Scientist: The residue that stands out at this site is an aspartate in a loop, just past an acidic stretch of helix. The target is a helix-turn-helix transcriptional regulator from Mammaliicoccus, and the binder is an antibody Fv, numbered sequentially along each chain.

Target: MEIYKYICYELRLIRKDKKLTLADVSNDVDISVPYLGTIERGDKKTTGLMVVLNLAKYYDVDFKDLVRNAELRMEIEKTLEE

Starting binder: VH: QVQLVQSGAEVKKPGESVKVSCKASGYTFTGYSIHWVRQAPGQGLEWMGWIRAKINTKQYNEKFKGRVTITADKSTSTAYMELSSLRSEDTAVYYCARKDHGLAYWGQGTTVTVSS VL: DIQMTQSPSSLSASVGDRVTITCKASQNIHAILAWYQQKPGKAPKLLISSATTLQSGVPSRFSGSGSGTDFTLTISSLQPEDFATYFCQQSYFGPSTFGQGTKVEIK

Computed backbone of the complex, before any changes:
Amino acid sequence: MEIYKYICYELRLIRKDKKLTLADVSNDVDISVPYLGTIERGDKKTTGLMVVLNLAKYYDVDFKDLVRNAELRMEIEKTLEE
Amino acid sequence: QVQLVQSGAEVKKPGESVKVSCKASGYTFTGYSIHWVRQAPGQGLEWMGWIRAKINTKQYNEKFKGRVTITADKSTSTAYMELSSLRSEDTAVYYCARKDHGLAYWGQGTTVTVSS
Amino acid sequence: DIQMTQSPSSLSASVGDRVTITCKASQNIHAILAWYQQKPGKAPKLLISSATTLQSGVPSRFSGSGSGTDFTLTISSLQPEDFATYFCQQSYFGPSTFGQGTKVEIK
């Protein structure tokens, strides 16, 4: 669960870096704005993985790089909590 | 008024390529994706792919396996679809459409005929 | 790829009839389905998005229902201008796909 939420957060950061709103992405990938919000928060692990993979493709990001960046962020945040 | 105006009809031989243009007006071109859909004579609709010009993001139907190239020119508000290695079964009407919770706005269609 | 199967392939009906067209997805697409009307020689026209949302300017006799795998387009009282071919489209996953179409003809 922990790493999945970091993966979803990386997708949010990519969206913001590309200066896209939730509405922009929701329209392009044909999901509702509220549902995209729940995906970016990692609240839909069981049903959300297919959407996460589709978003990675939409942003033209290699899924392995997405996972690597998520792992790095998670390790940094664990260090800062100490 | 949102308009999508496509280039004119094309007659091609097998093995050639065709490039269809779709000029958008009446809205901010980078604000919406453009989809490409074709329809062979007497057949249903076939989705080919789409582009979001703002971030140059694209998706292709893998059925076409690298034969389709979708591009956009932000300065002219024009999307392009190029289909290479044409076959007789590529004879169809090719449409561009702007997505807005479904394909809400369509070009007039471009007839491409592939014959020897 | 997600397969979209429409039924019936064609139907004959009279003005005033209630017409029902079904679209089945080969896997769960939630509510990510659109309905289109197409008349000969013309581009398709969007009727309904997100399974149930009526497009602006589309008459209220058109309605959509369903979620998951089973979807229905209903025309409550068929009008002369409604004789056309109707398509469903999923955009949930993989290449977007259309149903084969349902032709609605005058009886």
């Amino acid at each position: 669960m922990e790493i999945y939420k970091y993966i979803c957060y990386e997708l949010r950061l990519i969206r913001k870096d590309k200066k896209l709103t939730l509405a922009d992405v929701s329209n392009d990938v044909d999901i509702s704005v509220p549902y995209l919000g729940t995906i970016e928060r990692g609240d839909k692990k069981t049903t959300g993985l297919m959407v996460v993979l589709n978003l990675a493709k939409y942003y033209d990001v290699d899924f392995k790089d997405l996972v690597r960046n998520a792992e790095l962020r998670m390790e940094i945040e664990k260090t800062l909590e100490e | 008024q949102v308009q999508l105006v496509q280039s004119g009809a094309e007659v091609k031989k097998p093995g050639e390529s065709v490039k269809v243009s779709c000029k958008a007006s009446g809205y901010t071109f980078t604000g919406y994706s453009i989809h490409w859909v074709r329809q062979a004579p007497g057949q249903g609709l076939e989705w080919m792919g789409w582009i979001r010009a703002k971030i140059n993001t694209k998706q292709y139907n893998e059925k076409f396996k690298g034969r389709v190239t979708i591009t956009a020119d932000k300065s002219t508000s024009t999307a392009y679809m190029e289909l290479s290695s044409l076959r007789s079964e590529d004879t169809a009407v090719y449409y561009c459409a702007r997505k807005d919770h479904g394909l809400a706005y369509w070009g007039q269609g471009t007839t491409v005929t592939v014959s020897s | 790829d997600i397969q979209m199967t429409q039924s019936p392939s064609s139907l004959s009906a009279s003005v005033g009839d209630r017409v029902t067209i079904t679209c089945k997805a080969s896997q769960n697409i939630h509510a990510i389905l659109a309905w289109y009307q197409q008349k000969p020689g013309k581009a398709p026209k969007l009727l309904i998005s997100s399974a149930t949302t009526l497009q602006s300017g589309v008459p209220s006799r058109f309605s959509g229902s369903g979620s998951g795998t089973d979807f229905t387009l209903t025309i409550s009282s068929l009008q002369p201008e409604d004789f056309a071919t109707y398509f469903c489209q999923q955009s949930y996953f993989g290449p977007s796909t259309f149903g084969q179409g349902t032709k609605v003809e005058i009886k």

Colleague: That aspartate is D30, and light-chain I32 rests against it. Heavy-chain R52 pairs with target D24 and D28, while heavy-chain W50, I55 and T57 surround target Y58. All structures and binding outcomes here are computed predictions, not measurements.

Scientist: What is the predicted effect of heavy-chain Y32F with light-chain I32D/S91M?

Colleague: Negative. The variant has no reliable pose. Putting an aspartate beside target D30 may cause repulsion, but the three swaps cannot be judged separately.

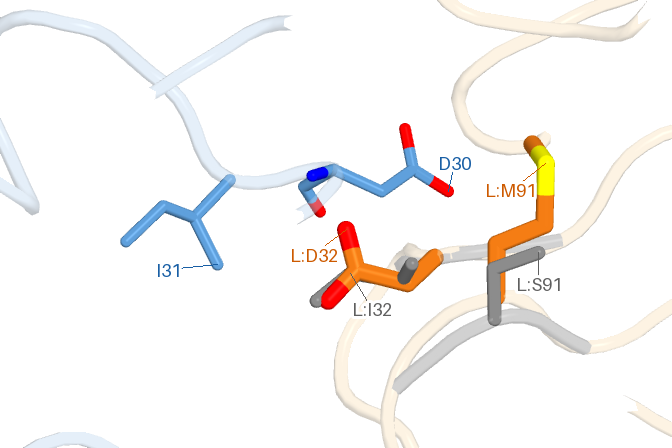
Light-chain I32D/S91M overlaid on the earlier pose near target D30 and I31, with old side chains gray, new ones orange and target residues blue. Each close-up shows one of several predicted models, with close polar atoms joined by dashes; the description keeps to bonds found in a majority of the models.

Scientist: Characterise the expected outcome of heavy-chain T57K with light-chain I32K/F93W.

Colleague: Improved binding. Heavy-chain K57 keeps threonine's contact with target Y58 and adds a salt bridge to D60. Light-chain K32 adds a hydrogen bond to the target D30 backbone, and light-chain W93 reaches target N54 as well as M50. Lysines plausibly suit this acidic surface, though the credit is shared. All three carry forward into the incumbent, our best design so far.

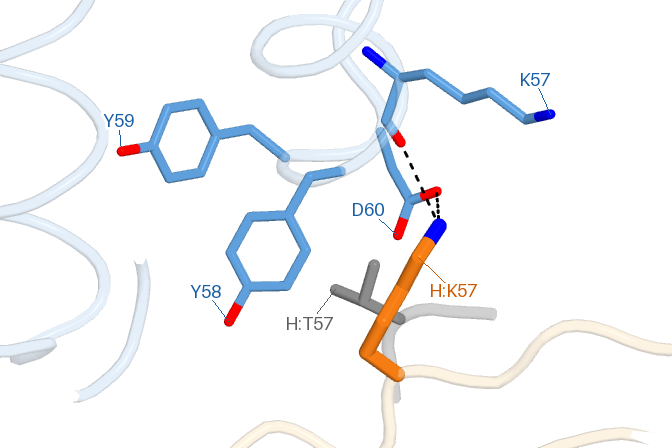
Heavy-chain T57K with target K57, Y58, Y59 and D60.

Scientist: Should heavy-chain R52L bind worse than the incumbent?

Colleague: Yes, worse is the prediction. Arginine forms salt bridges with target D24 and D28, whereas leucine only grazes L20, D28 and Y58. A greasy side chain may sit poorly beside those carboxylates.

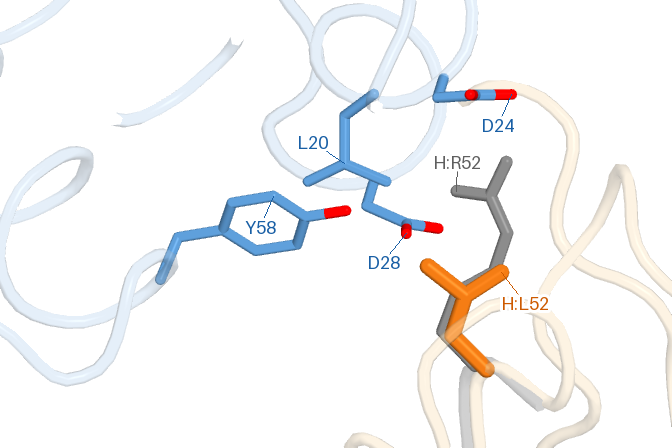
Heavy-chain R52L with target L20, D24, D28 and Y58.

Scientist: Is heavy-chain G31T likely to strengthen binding?

Colleague: No, it is predicted to weaken it. A faint contact with target D24 gives way to one with N27, and heavy-chain Y32 settles against N27 too. These contacts don't explain the loss.

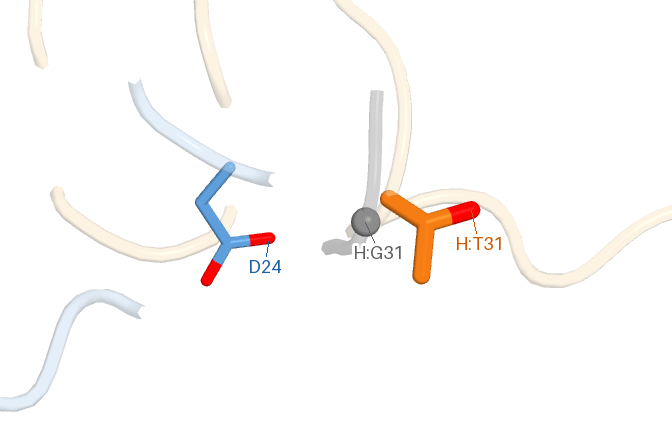
Heavy-chain G31T near target D24.

Scientist: What is the modelled effect of light-chain Y92H?

Colleague: Positive, so it stays. Tyrosine brushes target M50 and N54, and histidine makes no lasting contact. The benefit may be indirect: target D30 gains a salt bridge from heavy-chain K99 and a hydrogen bond from light-chain S91.

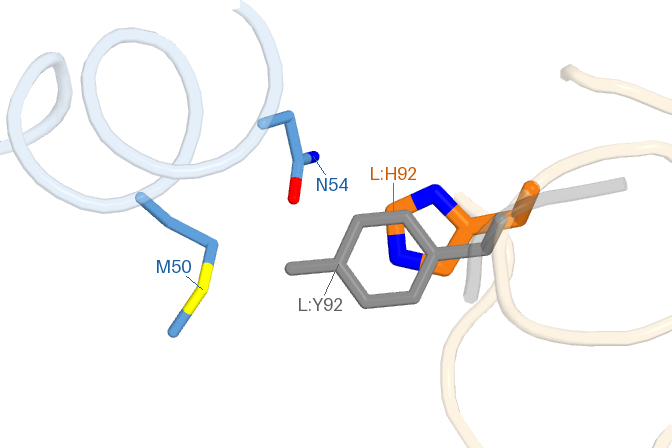
Light-chain Y92H with target M50 and N54.

Scientist: How would you describe the prediction for heavy-chain Y32Q?

Colleague: Impaired binding. Both side chains only skim target N27, so the contacts say little. The ring may help support the binder's own loop.

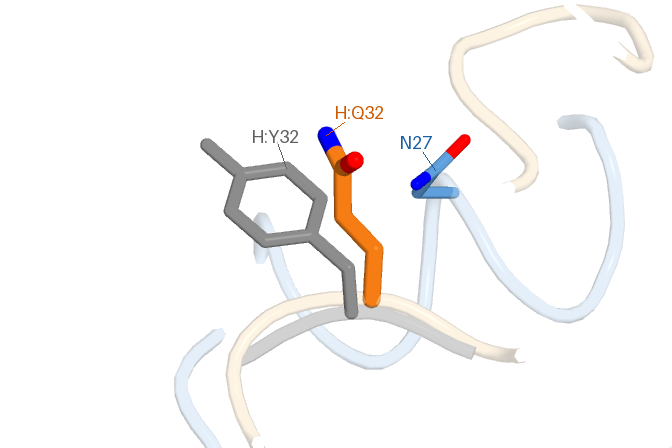
Heavy-chain Y32Q beside target N27.

Scientist: Should we expect light-chain P95L to bind worse?

Colleague: No, it should bind better, and it joins the incumbent. Neither residue holds onto the target, but nearby light-chain W93 gains contact with target I31 and V51, and heavy-chain I55 with target K18. Replacing proline perhaps lets the loop seat its tryptophan better.

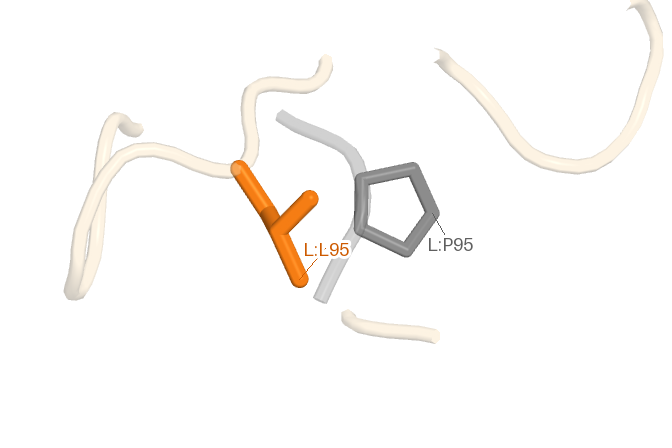
Light-chain P95L, with no target residue close enough to draw.

Scientist: Is heavy-chain Y32W predicted to strengthen binding?

Colleague: No, it is probably neutral, so tyrosine stays. Tryptophan likewise just grazes target N27. Given the glutamine result, an aromatic ring seems useful here.

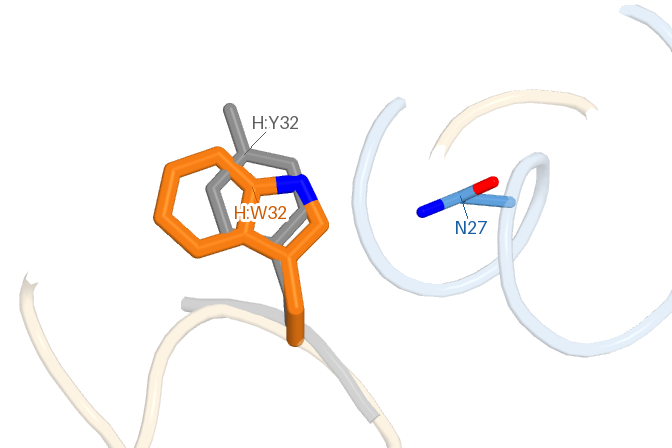
Heavy-chain Y32W beside target N27.

Scientist: What is the computed effect of heavy-chain R52S?

Colleague: Neutral, and arginine stays. Serine gives up both salt bridges and hardly reaches target D28, but heavy-chain K54 now pairs with target D24. That may compensate, in a way not seen with leucine. Arginine therefore looks replaceable in this setting.

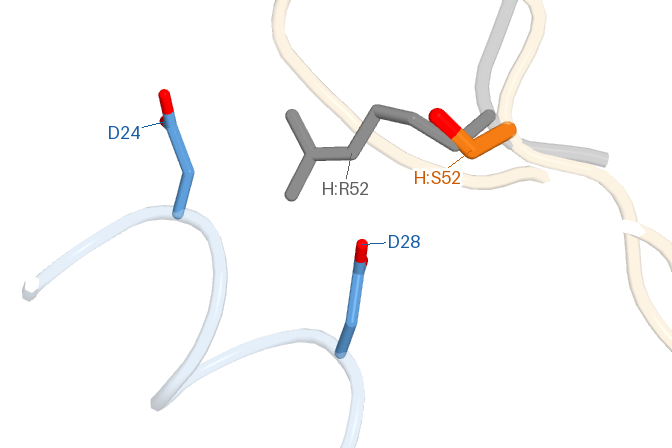
Heavy-chain R52S with target D24 and D28.

Scientist: Characterise the predicted outcome of heavy-chain K54H.

Colleague: Improved binding, and it is kept. Lysine lies against target K19 and hydrogen-bonds to its backbone. Histidine bonds to the K18 backbone instead and leans on L20. A mostly neutral ring may suit this lysine-bearing stretch better. Elsewhere, light-chain H92 gains a bond to the target D30 backbone, while heavy-chain R52 loses its salt bridge to target D24.

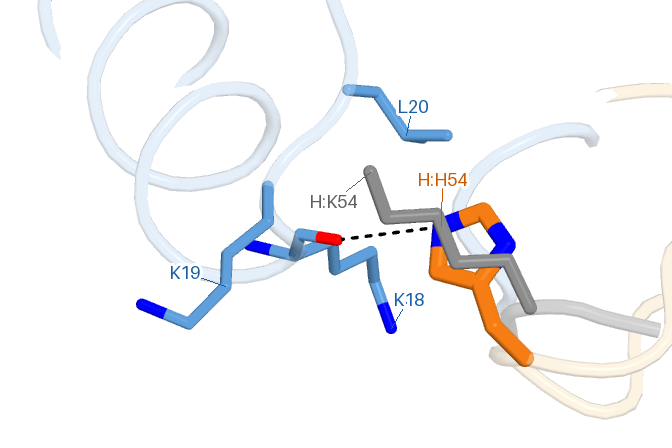
Heavy-chain K54H with target K18, K19 and L20.

Scientist: Should the reversion light-chain K32I bind worse than the incumbent?

Colleague: Yes, it is expected to. Lysine lies along target D30 and I31. Isoleucine touches only D30, and light-chain H92 loses its backbone bond. This isolates one earlier swap and suggests that lysine's reach or charge helps.

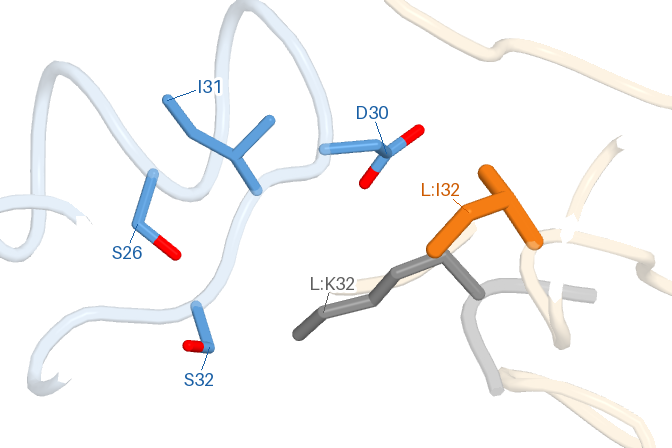
Light-chain K32I with target S26, D30, I31 and S32.

Scientist: Is heavy-chain Y32I/W50F/R52H likely to strengthen binding?

Colleague: No, it is predicted to weaken it greatly, with no dependable pose. In the incumbent, heavy-chain W50 covers target D28 and Y58, and heavy-chain R52 pairs with D28. Changing both while removing the ring at heavy-chain 32 may be too much, but no single swap can be blamed.

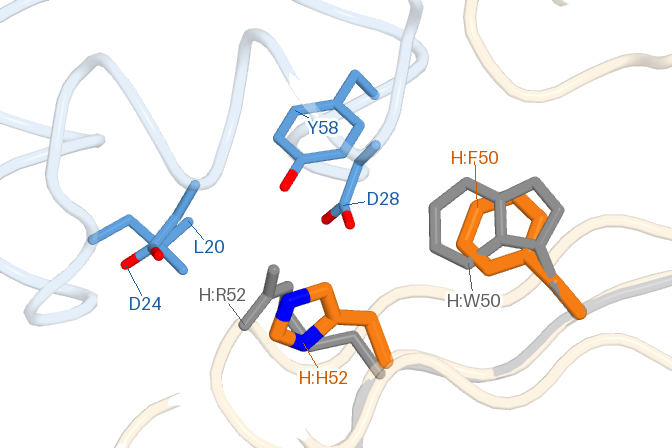
Heavy-chain W50F/R52H overlaid on the earlier pose with target L20, D24, D28 and Y58.

Scientist: What is the expected effect of light-chain W93F?

Colleague: Negative. Tryptophan spans target V29, I31, V51, N54 and L55. Phenylalanine keeps the backbone hydrogen bond to V29 but packs against only V51 and N54. This mostly hydrophobic patch appears to need the larger ring.

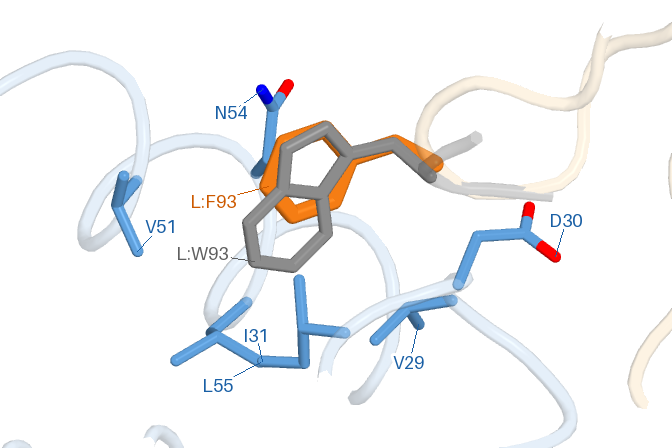
Light-chain W93F with target V29, D30, I31, V51, N54 and L55.

Scientist: Describe the modelled outcome of light-chain G94Y.

Colleague: Impaired binding. Glycine only brushes target D28 and V29, while tyrosine contacts N54, K57 and Y58 and bonds to the N54 backbone. However, light-chain H92 and W93 lose their bonds to the target backbone. The added bulk probably shifts the loop at a cost greater than the gain.

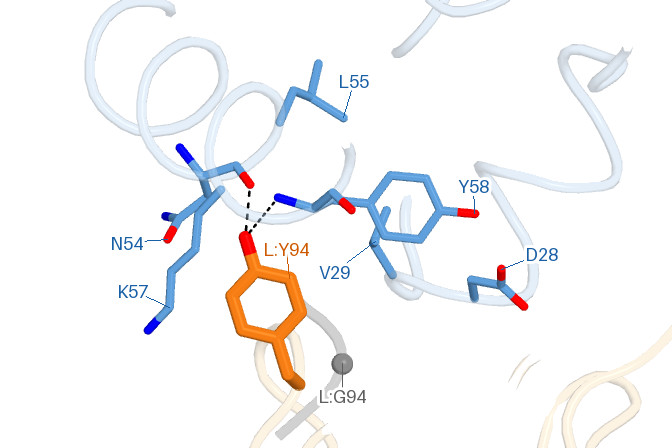
Light-chain G94Y with target D28, V29, N54, L55, K57 and Y58.

Scientist: Should heavy-chain Q59K bind worse?

Colleague: Yes, far worse by prediction. Glutamine sits at the edge of target K57, and lysine makes no stable contact, perhaps because like charges repel. Heavy-chain H54 and light-chain H92 also lose their bonds to the target backbone.

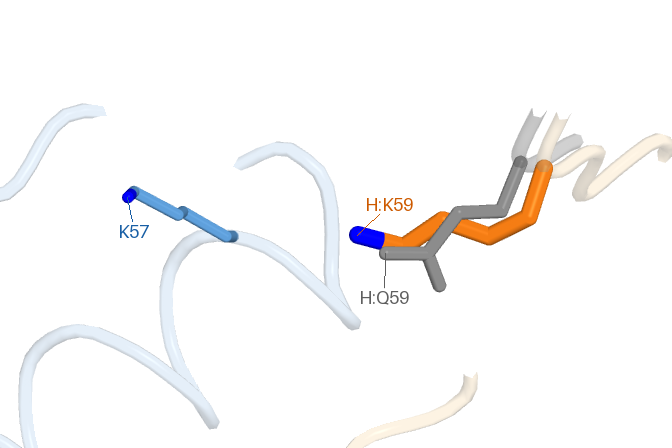
Heavy-chain Q59K near target K57.

Scientist: Is heavy-chain K57H likely to strengthen binding?

Colleague: No, the prediction is much weaker binding. Histidine keeps contact with target Y58 and adds Y59, but loses the D60 salt bridge and the bond to the target K57 backbone. Heavy-chain H54 and light-chain H92 again lose their backbone bonds. Reaching D60 seems to take a long, positive side chain.

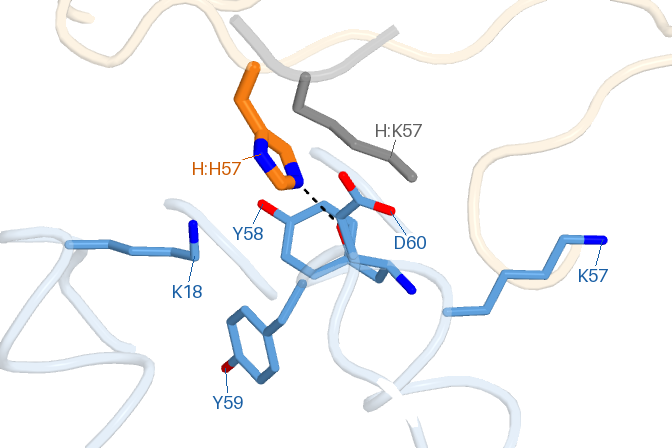
Heavy-chain K57H with target K18, K57, Y58, Y59 and D60.

Scientist: Which design comes out best overall?

Colleague: The one carrying heavy-chain K54H/T57K and light-chain I32K/Y92H/F93W/P95L. It is predicted to bind far better than the start, with a confidently modelled interface.

Final binder: VH: QVQLVQSGAEVKKPGESVKVSCKASGYTFTGYSIHWVRQAPGQGLEWMGWIRAHINKKQYNEKFKGRVTITADKSTSTAYMELSSLRSEDTAVYYCARKDHGLAYWGQGTTVTVSS VL: DIQMTQSPSSLSASVGDRVTITCKASQNIHAKLAWYQQKPGKAPKLLISSATTLQSGVPSRFSGSGSGTDFTLTISSLQPEDFATYFCQQSHWGLSTFGQGTKVEIK

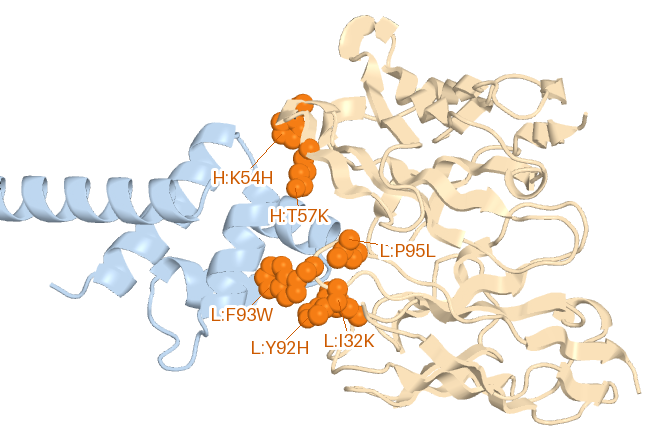
The final complex, with the target pale blue, the binder pale orange and side chains that differ from the start as orange spheres.

Scientist: So what does this target want from a binder?

Colleague: The predictions favor tryptophan at light-chain 93 on the patch around target V29, I31, V51 and L55, followed by glycine and leucine. They favor lysines facing the acids: heavy-chain 57 for target D60, and light-chain 32, alongside heavy-chain K99, for target D30. Histidines suit heavy-chain 54 and light-chain 92, where they bond to the target backbone.

Heavy-chain W50 and I55 supply packing against target Y58 and L20, and heavy-chain K99 and H101 hydrogen-bond to target N27. Heavy-chain R52 pairs with target D28, though serine is tolerated, and heavy-chain 32 appears to prefer an aromatic ring.

The predictions argue against lysine at heavy-chain 59, leucine at heavy-chain 52, and replacing glycine with threonine at heavy-chain 31 or tyrosine at light-chain 94. Extra contacts seem to help only when the surrounding loops keep their fit.